How does a binder grip a site where greasy side chains lie among polar groups and the backbone of a β-strand? That is the problem posed here by a bacterial ferrous iron transporter FeoA-like domain-containing protein.

Target sequence: MRPLSMVPSGTEVVIVEIRGGWRSAKRLQDMGLLPGVRLRVINNMGRAPILIELNNSKLAIGRGLAQKVIVR

Starting nanobody (VHH): QVQLQESGGGLVQPGGSLRLSCAASGSVSRILSMGWYRQAPGKQREQVATIWSDGSTNYADSVKGRFTISRDNAKNTVYLQMNSLKPEDTAVYYCNAAFFISPYRVDDSWGQGTQVTVSS

A model of the two together, with the target as the first chain:
């Protein structure tokens, strides 16, 4: 298990746990990022936001928030 | 929405160079990244080079050291300098822009493509 911020481009993962406070959890929930959700990392390079694919939509996630999303 | 206009393709000898251009218009302030993809006959479209709004870049392994992506912010244009071209670089090259349509959601625009042919 590892933070979403550490997942290489092209990798499919499943969310296991959301770490951090209730405000972080609410932001992630509003984006559809919850335990059990499957996603694919489209791009994770440099300091750029992490680009993911979720339910046929692309989302850009800041690296600070992505560190709180634990995946397998 | 973002509109893209590519140019610069053509026929070139092995070892030669080409420079592709892609000008963006429309909602350009929302652009997250611009880049180049290519598709050879019978193959899947593959990423070649991307430049992000923070200036960071990434390249496919097959083009590292030979291709350079750059951006002219005043013209909202990205360039792909392609040096040391090989026959396996032959493909239709597509410009892509990824841009925000909401605070987190991202959409893409694609150019119509420009043919690059590397042949003696």
């Amino acid at each position: 298990m590892r933070p979403l911020s550490m997942v290489p481009s092209g990798t499919e993962v499943v969310i296991v746990e959301i770490r951090g406070g209730w405000r972080s959890a609410k932001r992630l929930q509003d984006m559809g990022l919850l335990p059990g959700v499957r996603l694919r990392v489209i791009n994770n390079m440099g300091r750029a936001p992490i680009l993911i694919e979720l339910n046929n939509s692309k989302l850009a996630i800041g690296r600070g928030l992505a560190q709180k999303v634990i995946v397998r | 929405q973002v509109q893209l206009q590519e140019s610069g393709g053509g026929l070139v000898q092995p070892g030669g160079s080409l420079r592709l251009s892609c000008a963006a218009s429309g909602s350009v302030s929302r652009i997250l990244s611009m880049g180049w993809y290519r598709q050879a006959p019978g193959k899947q479209r593959e990423q070649v080079a991307t430049i992000w709004s923070d200036g960071s870049t990434n390249y496919a392994d097959s083009v590292k050291g030979r291709f350079t992506i750059s951006r002219d912010n005043a013209k909202n244009t990205v360039y792909l300098q392609m040096n040391s071209l090989k026959p396996e670089d032959t493909a239709v090259y597509y410009c892509n822009a990824a841009f925000f349509i909401s605070p987190y959601r991202v959409d893409d625009s694609w150019g119509q493509g420009t043919q690059v042919t590397v042949s003696s």

Numbering is sequential along each chain, with no antibody scheme. All structures and binding effects are computed rather than measured, and may be mistaken. Each mutant is made from the current lead, initially this nanobody.

## Mutant 1

Q: Is the Tyr104→Asp, Arg105→Ile mutant a tighter or looser binder than the current lead?

A: Far looser, by prediction. In the lead, both CDR3 residues touch target Leu59, while Tyr104 also meets target Met31 and shares a backbone hydrogen bond with Ala60. The mutant cannot be placed reliably; a carboxylate may be costly beside those nonpolar side chains.

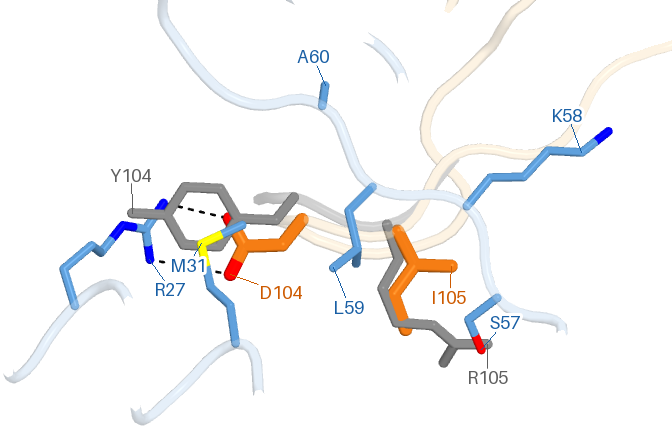
Tyr104→Asp and Arg105→Ile near target Met31, Leu59 and Ala60, with old side chains gray, new ones orange and target residues blue. These views use one predicted model apiece and draw its polar contacts as dashes; the discussion ignores those that don't recur across predictions.

## Mutant 2

Q: What happens to binding with Asn58→Thr, Phe100→Ile and Tyr104→Asp?

A: Predicted binding gets much weaker. Binder Asn58 ordinarily rests on target Met45, and binder Phe100 on target Ala60. The new contacts are uncertain. Asp104 is again a suspect, but its effect cannot be separated from the others.

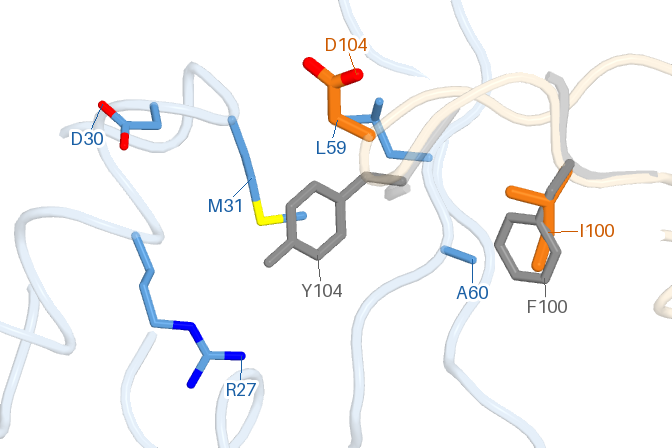
Tyr104→Asp and Phe100→Ile, laid onto the lead's pose near target Met31 and Ala60.

## Mutant 3

Q: If the binder carried Arg105→Lys and Val106→Leu, would binding get stronger?

A: No, it is expected to weaken sharply. Binder Val106 fits against target Leu51 and Lys58, pairing its backbone with the latter's. No dependable complex emerges. Both mutations look conservative, but leucine branches farther from the backbone than valine and might disturb that pairing.

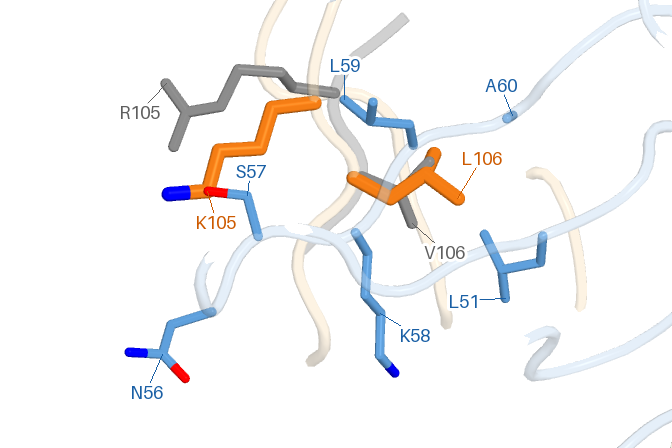
Val106→Leu and Arg105→Lys, overlaid on the lead's pose by target Leu51, Lys58 and Leu59.

## Mutant 4

Q: Is Leu32→Phe with Val106→Leu positive, negative or null for affinity?

A: Strongly negative, as modelled. Leu32 in CDR1 touches target Pro49. A ring could suit proline, but the mutant's position is too uncertain to tell. Leu106, shared with the previous mutant, is a plausible common cause.

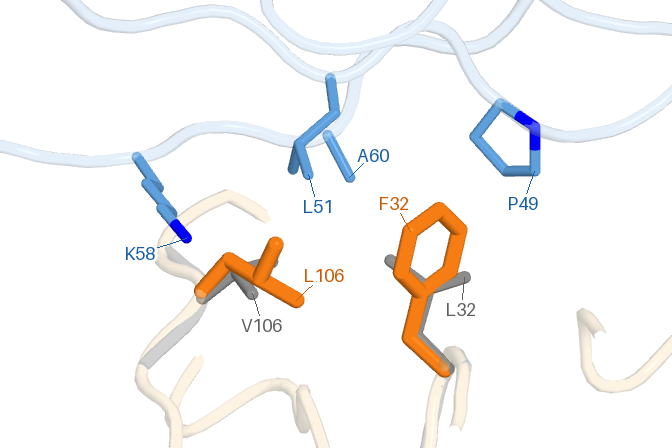
Val106→Leu and Leu32→Phe, superimposed on the lead's pose near target Pro49, Leu51 and Lys58.

## Mutant 5

Q: Is the Phe100→Met, Tyr104→Glu mutant predicted to be the better binder?

A: No, predicted far worse. The rings that cover target Ala60, Met31 and Leu59 are gone, and no clear binding mode remains. Like aspartate, glutamate may pay for shedding water against this nonpolar patch.

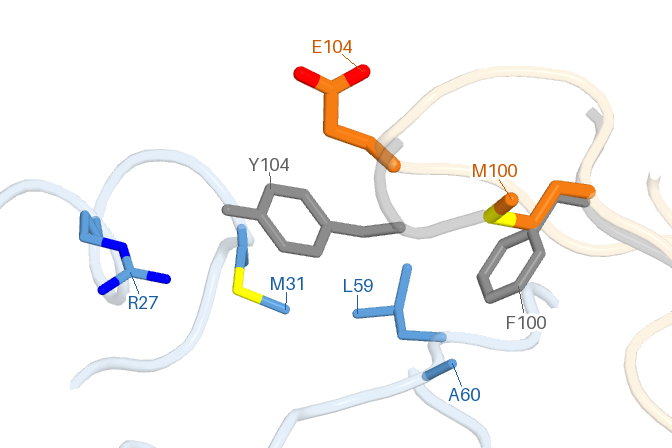
Tyr104→Glu and Phe100→Met, laid onto the lead's pose beside target Met31, Leu59 and Ala60.

## Mutant 6

Q: How do Phe100→Val and Arg105→Ser alter recognition of the target?

A: Predicted recognition worsens greatly. Shorter side chains may no longer reach target Ala60 and Leu59, respectively, though there is no trustworthy structure to confirm it.

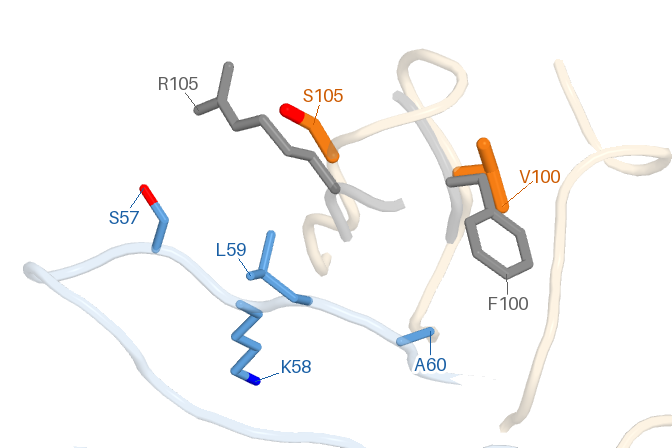
Arg105→Ser and Phe100→Val, overlaid on the lead's pose near target Leu59 and Ala60.

## Mutant 7

Q: Does Tyr104→Leu alone make a tighter or looser binder than the current lead?

A: Far looser, by prediction. The mutant has no settled position on the target. Leucine is greasy but shorter than tyrosine and not flat, so hydrophobicity alone seems insufficient against target Met31 and Leu59.

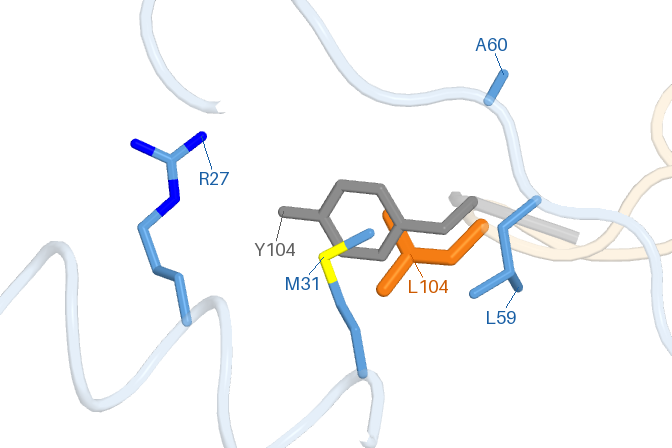
Tyr104→Leu beside target Met31, Leu59 and Ala60.

## Mutant 8

Q: What happens to binding with Tyr104→Ile and Arg105→Met?

A: Computed binding gets much weaker. Both replacements are nonpolar, a seeming match for target Met31 and Leu59, which the original pair covers. The modelled complex is too doubtful to explain the loss.

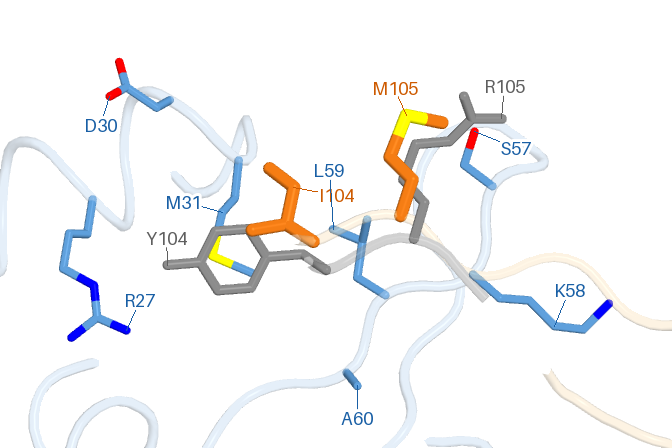
Tyr104→Ile and Arg105→Met near target Met31, Ser57 and Leu59.

## Mutant 9

Q: If the binder carried Trp52→Tyr and Ala98→Tyr, would binding get stronger?

A: Yes, it is predicted to strengthen, and this mutant becomes the current lead. In CDR2, Trp52 touches target Asn43, Ala48 and Leu51; the smaller Tyr52 meets target Met45 and Ala48. In CDR3, Ala98 makes no lasting contact, whereas Tyr98 reaches target Leu51 and Lys58. Binder Val106 also gains contact with target Ala60. The ring at 98 plausibly fills empty space against leucine and lysine's hydrocarbon stem, but neither mutation is tested alone.

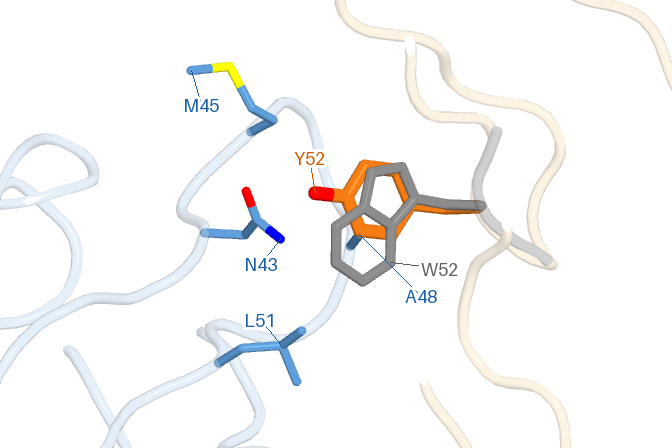
Trp52→Tyr among target Asn43, Met45, Ala48 and Leu51.

## Mutant 10

Q: Are Asp54→Arg, Tyr104→Val and Arg105→Gly together positive, negative or null for affinity?

A: Strongly negative, as modelled. Binder Asp54 only grazes target Arg47 and Ala48, while Tyr104 in this lead adds a hydrogen bond to the backbone of target Asp30. The mutant's contacts are unresolved. Repulsion from target Arg47, lost packing and a floppier CDR3 could each contribute.

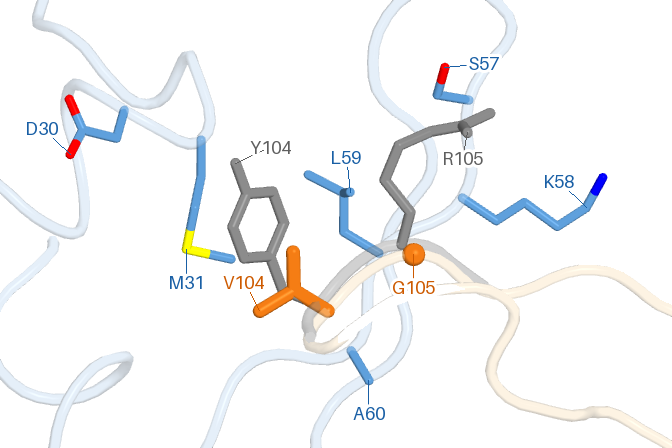
Tyr104→Val and Arg105→Gly near target Asp30, Met31 and Leu59.

## Mutant 11

Q: Is the Tyr104→Ile mutant predicted to be the better binder?

A: No, predicted worse. Ile104 still touches target Met31 and keeps the backbone pairing with Ala60, but loses the target's Leu59 contact and Asp30 hydrogen bond. It probably suffers from offering nothing in exchange.

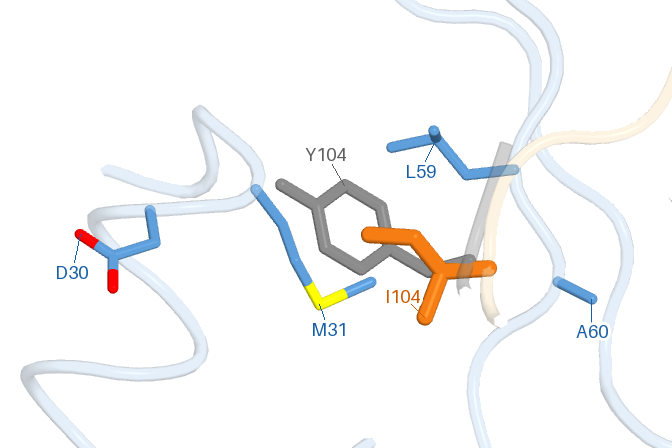
Tyr104→Ile with target Asp30, Met31, Leu59 and Ala60.

## Mutant 12

Q: How does Leu32→Tyr alter recognition of the target?

A: Predicted recognition improves, and Tyr32 joins the current lead. It keeps leucine's contacts with target Pro49 and Leu51, adds Ala48, and hydrogen-bonds to target Asn43 and the Pro49 backbone. The gain belongs to this single mutation, probably because the ring covers nonpolar surface while the hydroxyl finds polar partners beside it.

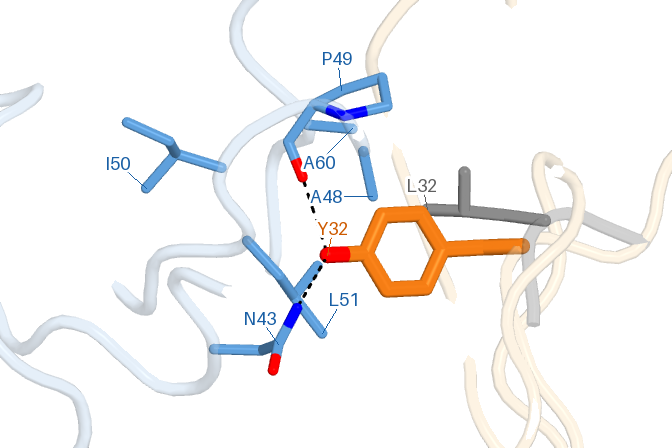
Leu32→Tyr among target Asn43, Ala48, Pro49 and Leu51.

## Mutant 13

Q: Is the Tyr32→Phe, Tyr98→Glu, Arg105→Lys mutant tighter or looser than the current lead?

A: Far looser, by prediction. No credible binding arrangement appears. Phe32 lacks the hydroxyl for bonding to target Asn43, and Glu98 puts a charge where a ring covers target Leu51. Any attraction to target Lys58 seems not to compensate for the combined changes.

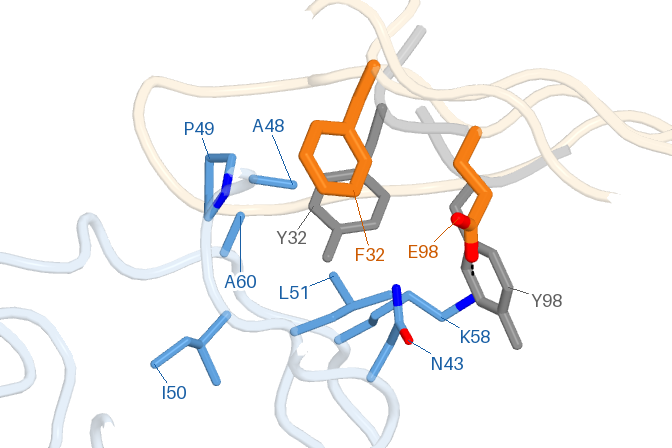
Tyr32→Phe and Tyr98→Glu near target Asn43, Pro49, Leu51 and Lys58.

## Mutant 14

Q: What happens to binding with Arg105→Phe and Val106→Ile?

A: Computed binding gets weaker. Phe105 keeps target Leu59 and adds Ser57; Ile106 keeps valine's contacts, including the backbone pairing, and adds target Leu59. These contacts do not explain the decline, so touching more of the target is no guarantee.

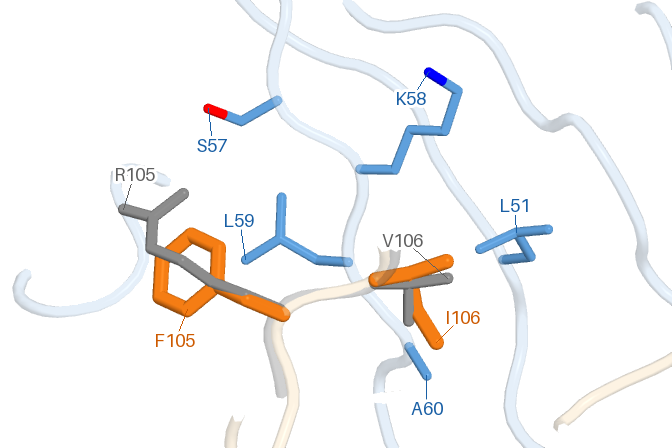
Val106→Ile and Arg105→Phe along target Ser57, Lys58 and Leu59.

## Mutant 15

Q: If the binder carried Phe99→Trp and Val106→Leu, would binding get stronger?

A: No, it is expected to weaken greatly. Binder Phe99 has no persistent target contact, whereas Val106 sits against target Leu51, Lys58 and Ala60. The mutant's placement is unreliable. Suspicion again falls on Leu106, although tryptophan could also distort the loop.

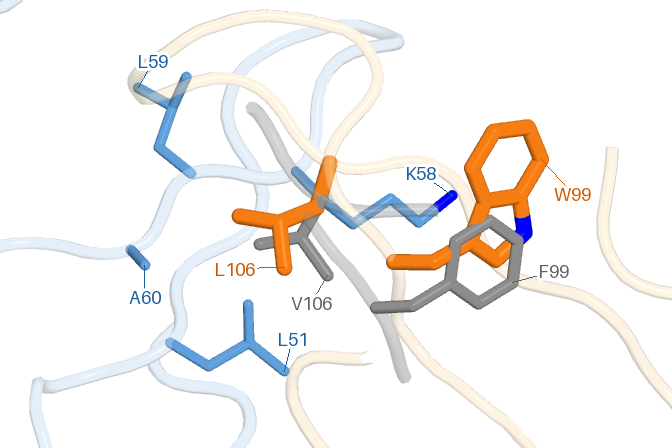
Val106→Leu and Phe99→Trp with target Leu51, Lys58 and Ala60.

## Mutant 16

Q: Are Ile31→Leu, Tyr104→Asn and Arg105→Phe together positive, negative or null for affinity?

A: Positive, as modelled, and all three enter the current lead. Binder residue 31 has no steady contact before or after. Asn104 gives up target Leu59 but retains Met31 and the Ala60 backbone pairing, and its side chain adds a hydrogen bond to that backbone. Phe105 covers target Leu59, as arginine does, and also Ser57. The neutral amide may supply what isoleucine at 104 cannot, while the neighbouring ring handles packing, but no single mutation can take the credit.

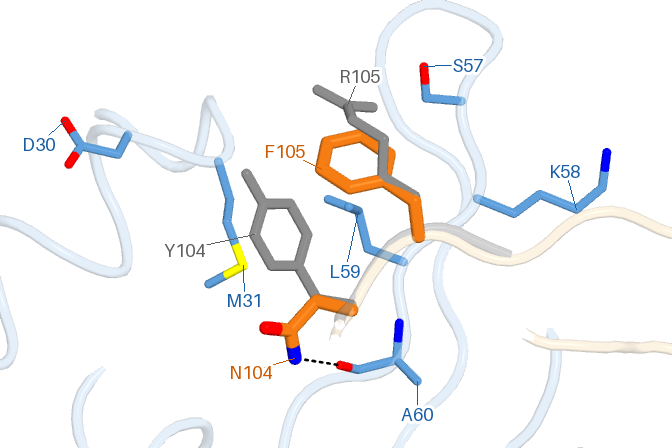
Tyr104→Asn and Arg105→Phe by target Met31, Ser57, Leu59 and Ala60.

## Mutant 17

Q: Is the Tyr52→Arg mutant predicted to be the better binder?

A: No, predicted far worse. In this lead, Tyr52 lies against target Asn43 and Ala48 and hydrogen-bonds to Asn43. Arg52 keeps that bond and the Ala48 contact, but trades packing against Asn43 for contact with target Met45 and a hydrogen bond to its backbone. Binder Tyr32 meanwhile loses target Ala48. A flexible, charged chain may unsettle a patch that the tyrosines share.

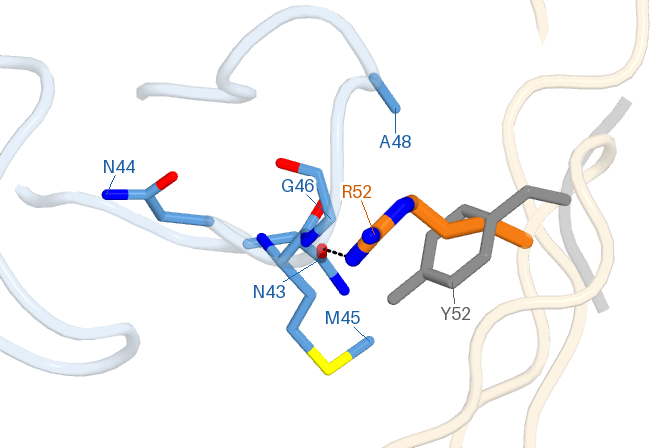
Tyr52→Arg near target Asn43, Met45 and Ala48.

## What this target wants

The best design is mutant 16, predicted to bind far better than the start. It carries Ile31→Leu, Leu32→Tyr, Trp52→Tyr, Ala98→Tyr, Tyr104→Asn and Arg105→Phe.

Final sequence: QVQLQESGGGLVQPGGSLRLSCAASGSVSRLYSMGWYRQAPGKQREQVATIYSDGSTNYADSVKGRFTISRDNAKNTVYLQMNSLKPEDTAVYYCNAYFFISPNFVDDSWGQGTQVTVSS

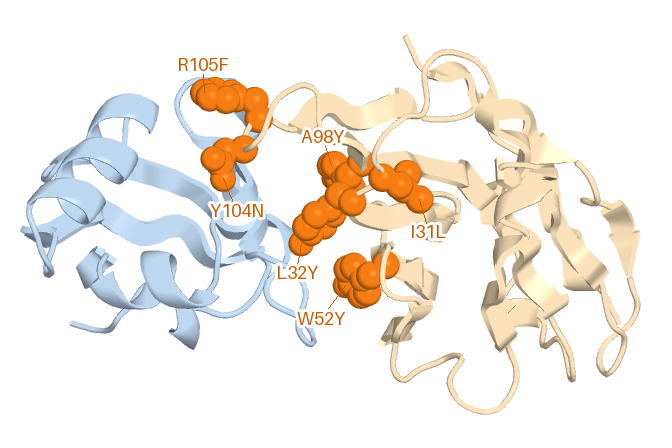
The final complex, with the target pale blue, the binder pale orange and side chains that differ from the start as orange spheres.

The predictions favor a CDR3 that pairs its backbone with the target strand, through binder 104 at target Ala60 and binder 106 at target Lys58. Compact valine suits 106. Position 104 accepts tyrosine or, alongside Phe105 and Leu31, a hydrogen-bonding asparagine. Binder rings at 98, 100 and 105 cover target Leu51, Ala60 and Leu59, respectively. Binder Asp108 keeps a salt bridge to target Lys58, and binder Asn58 touches target Met45, though neither contribution is isolated.

Around target Asn43, Ala48 and Pro49, the predictions favor tyrosines at binder 32 and 52, which combine packing with hydrogen bonding. Single mutations argue against arginine at 52 and leucine or isoleucine at 104. Combined mutations argue, less directly, against leucine at 106, acidic residues at 98 or 104, smaller side chains at 100, and serine or glycine at 105.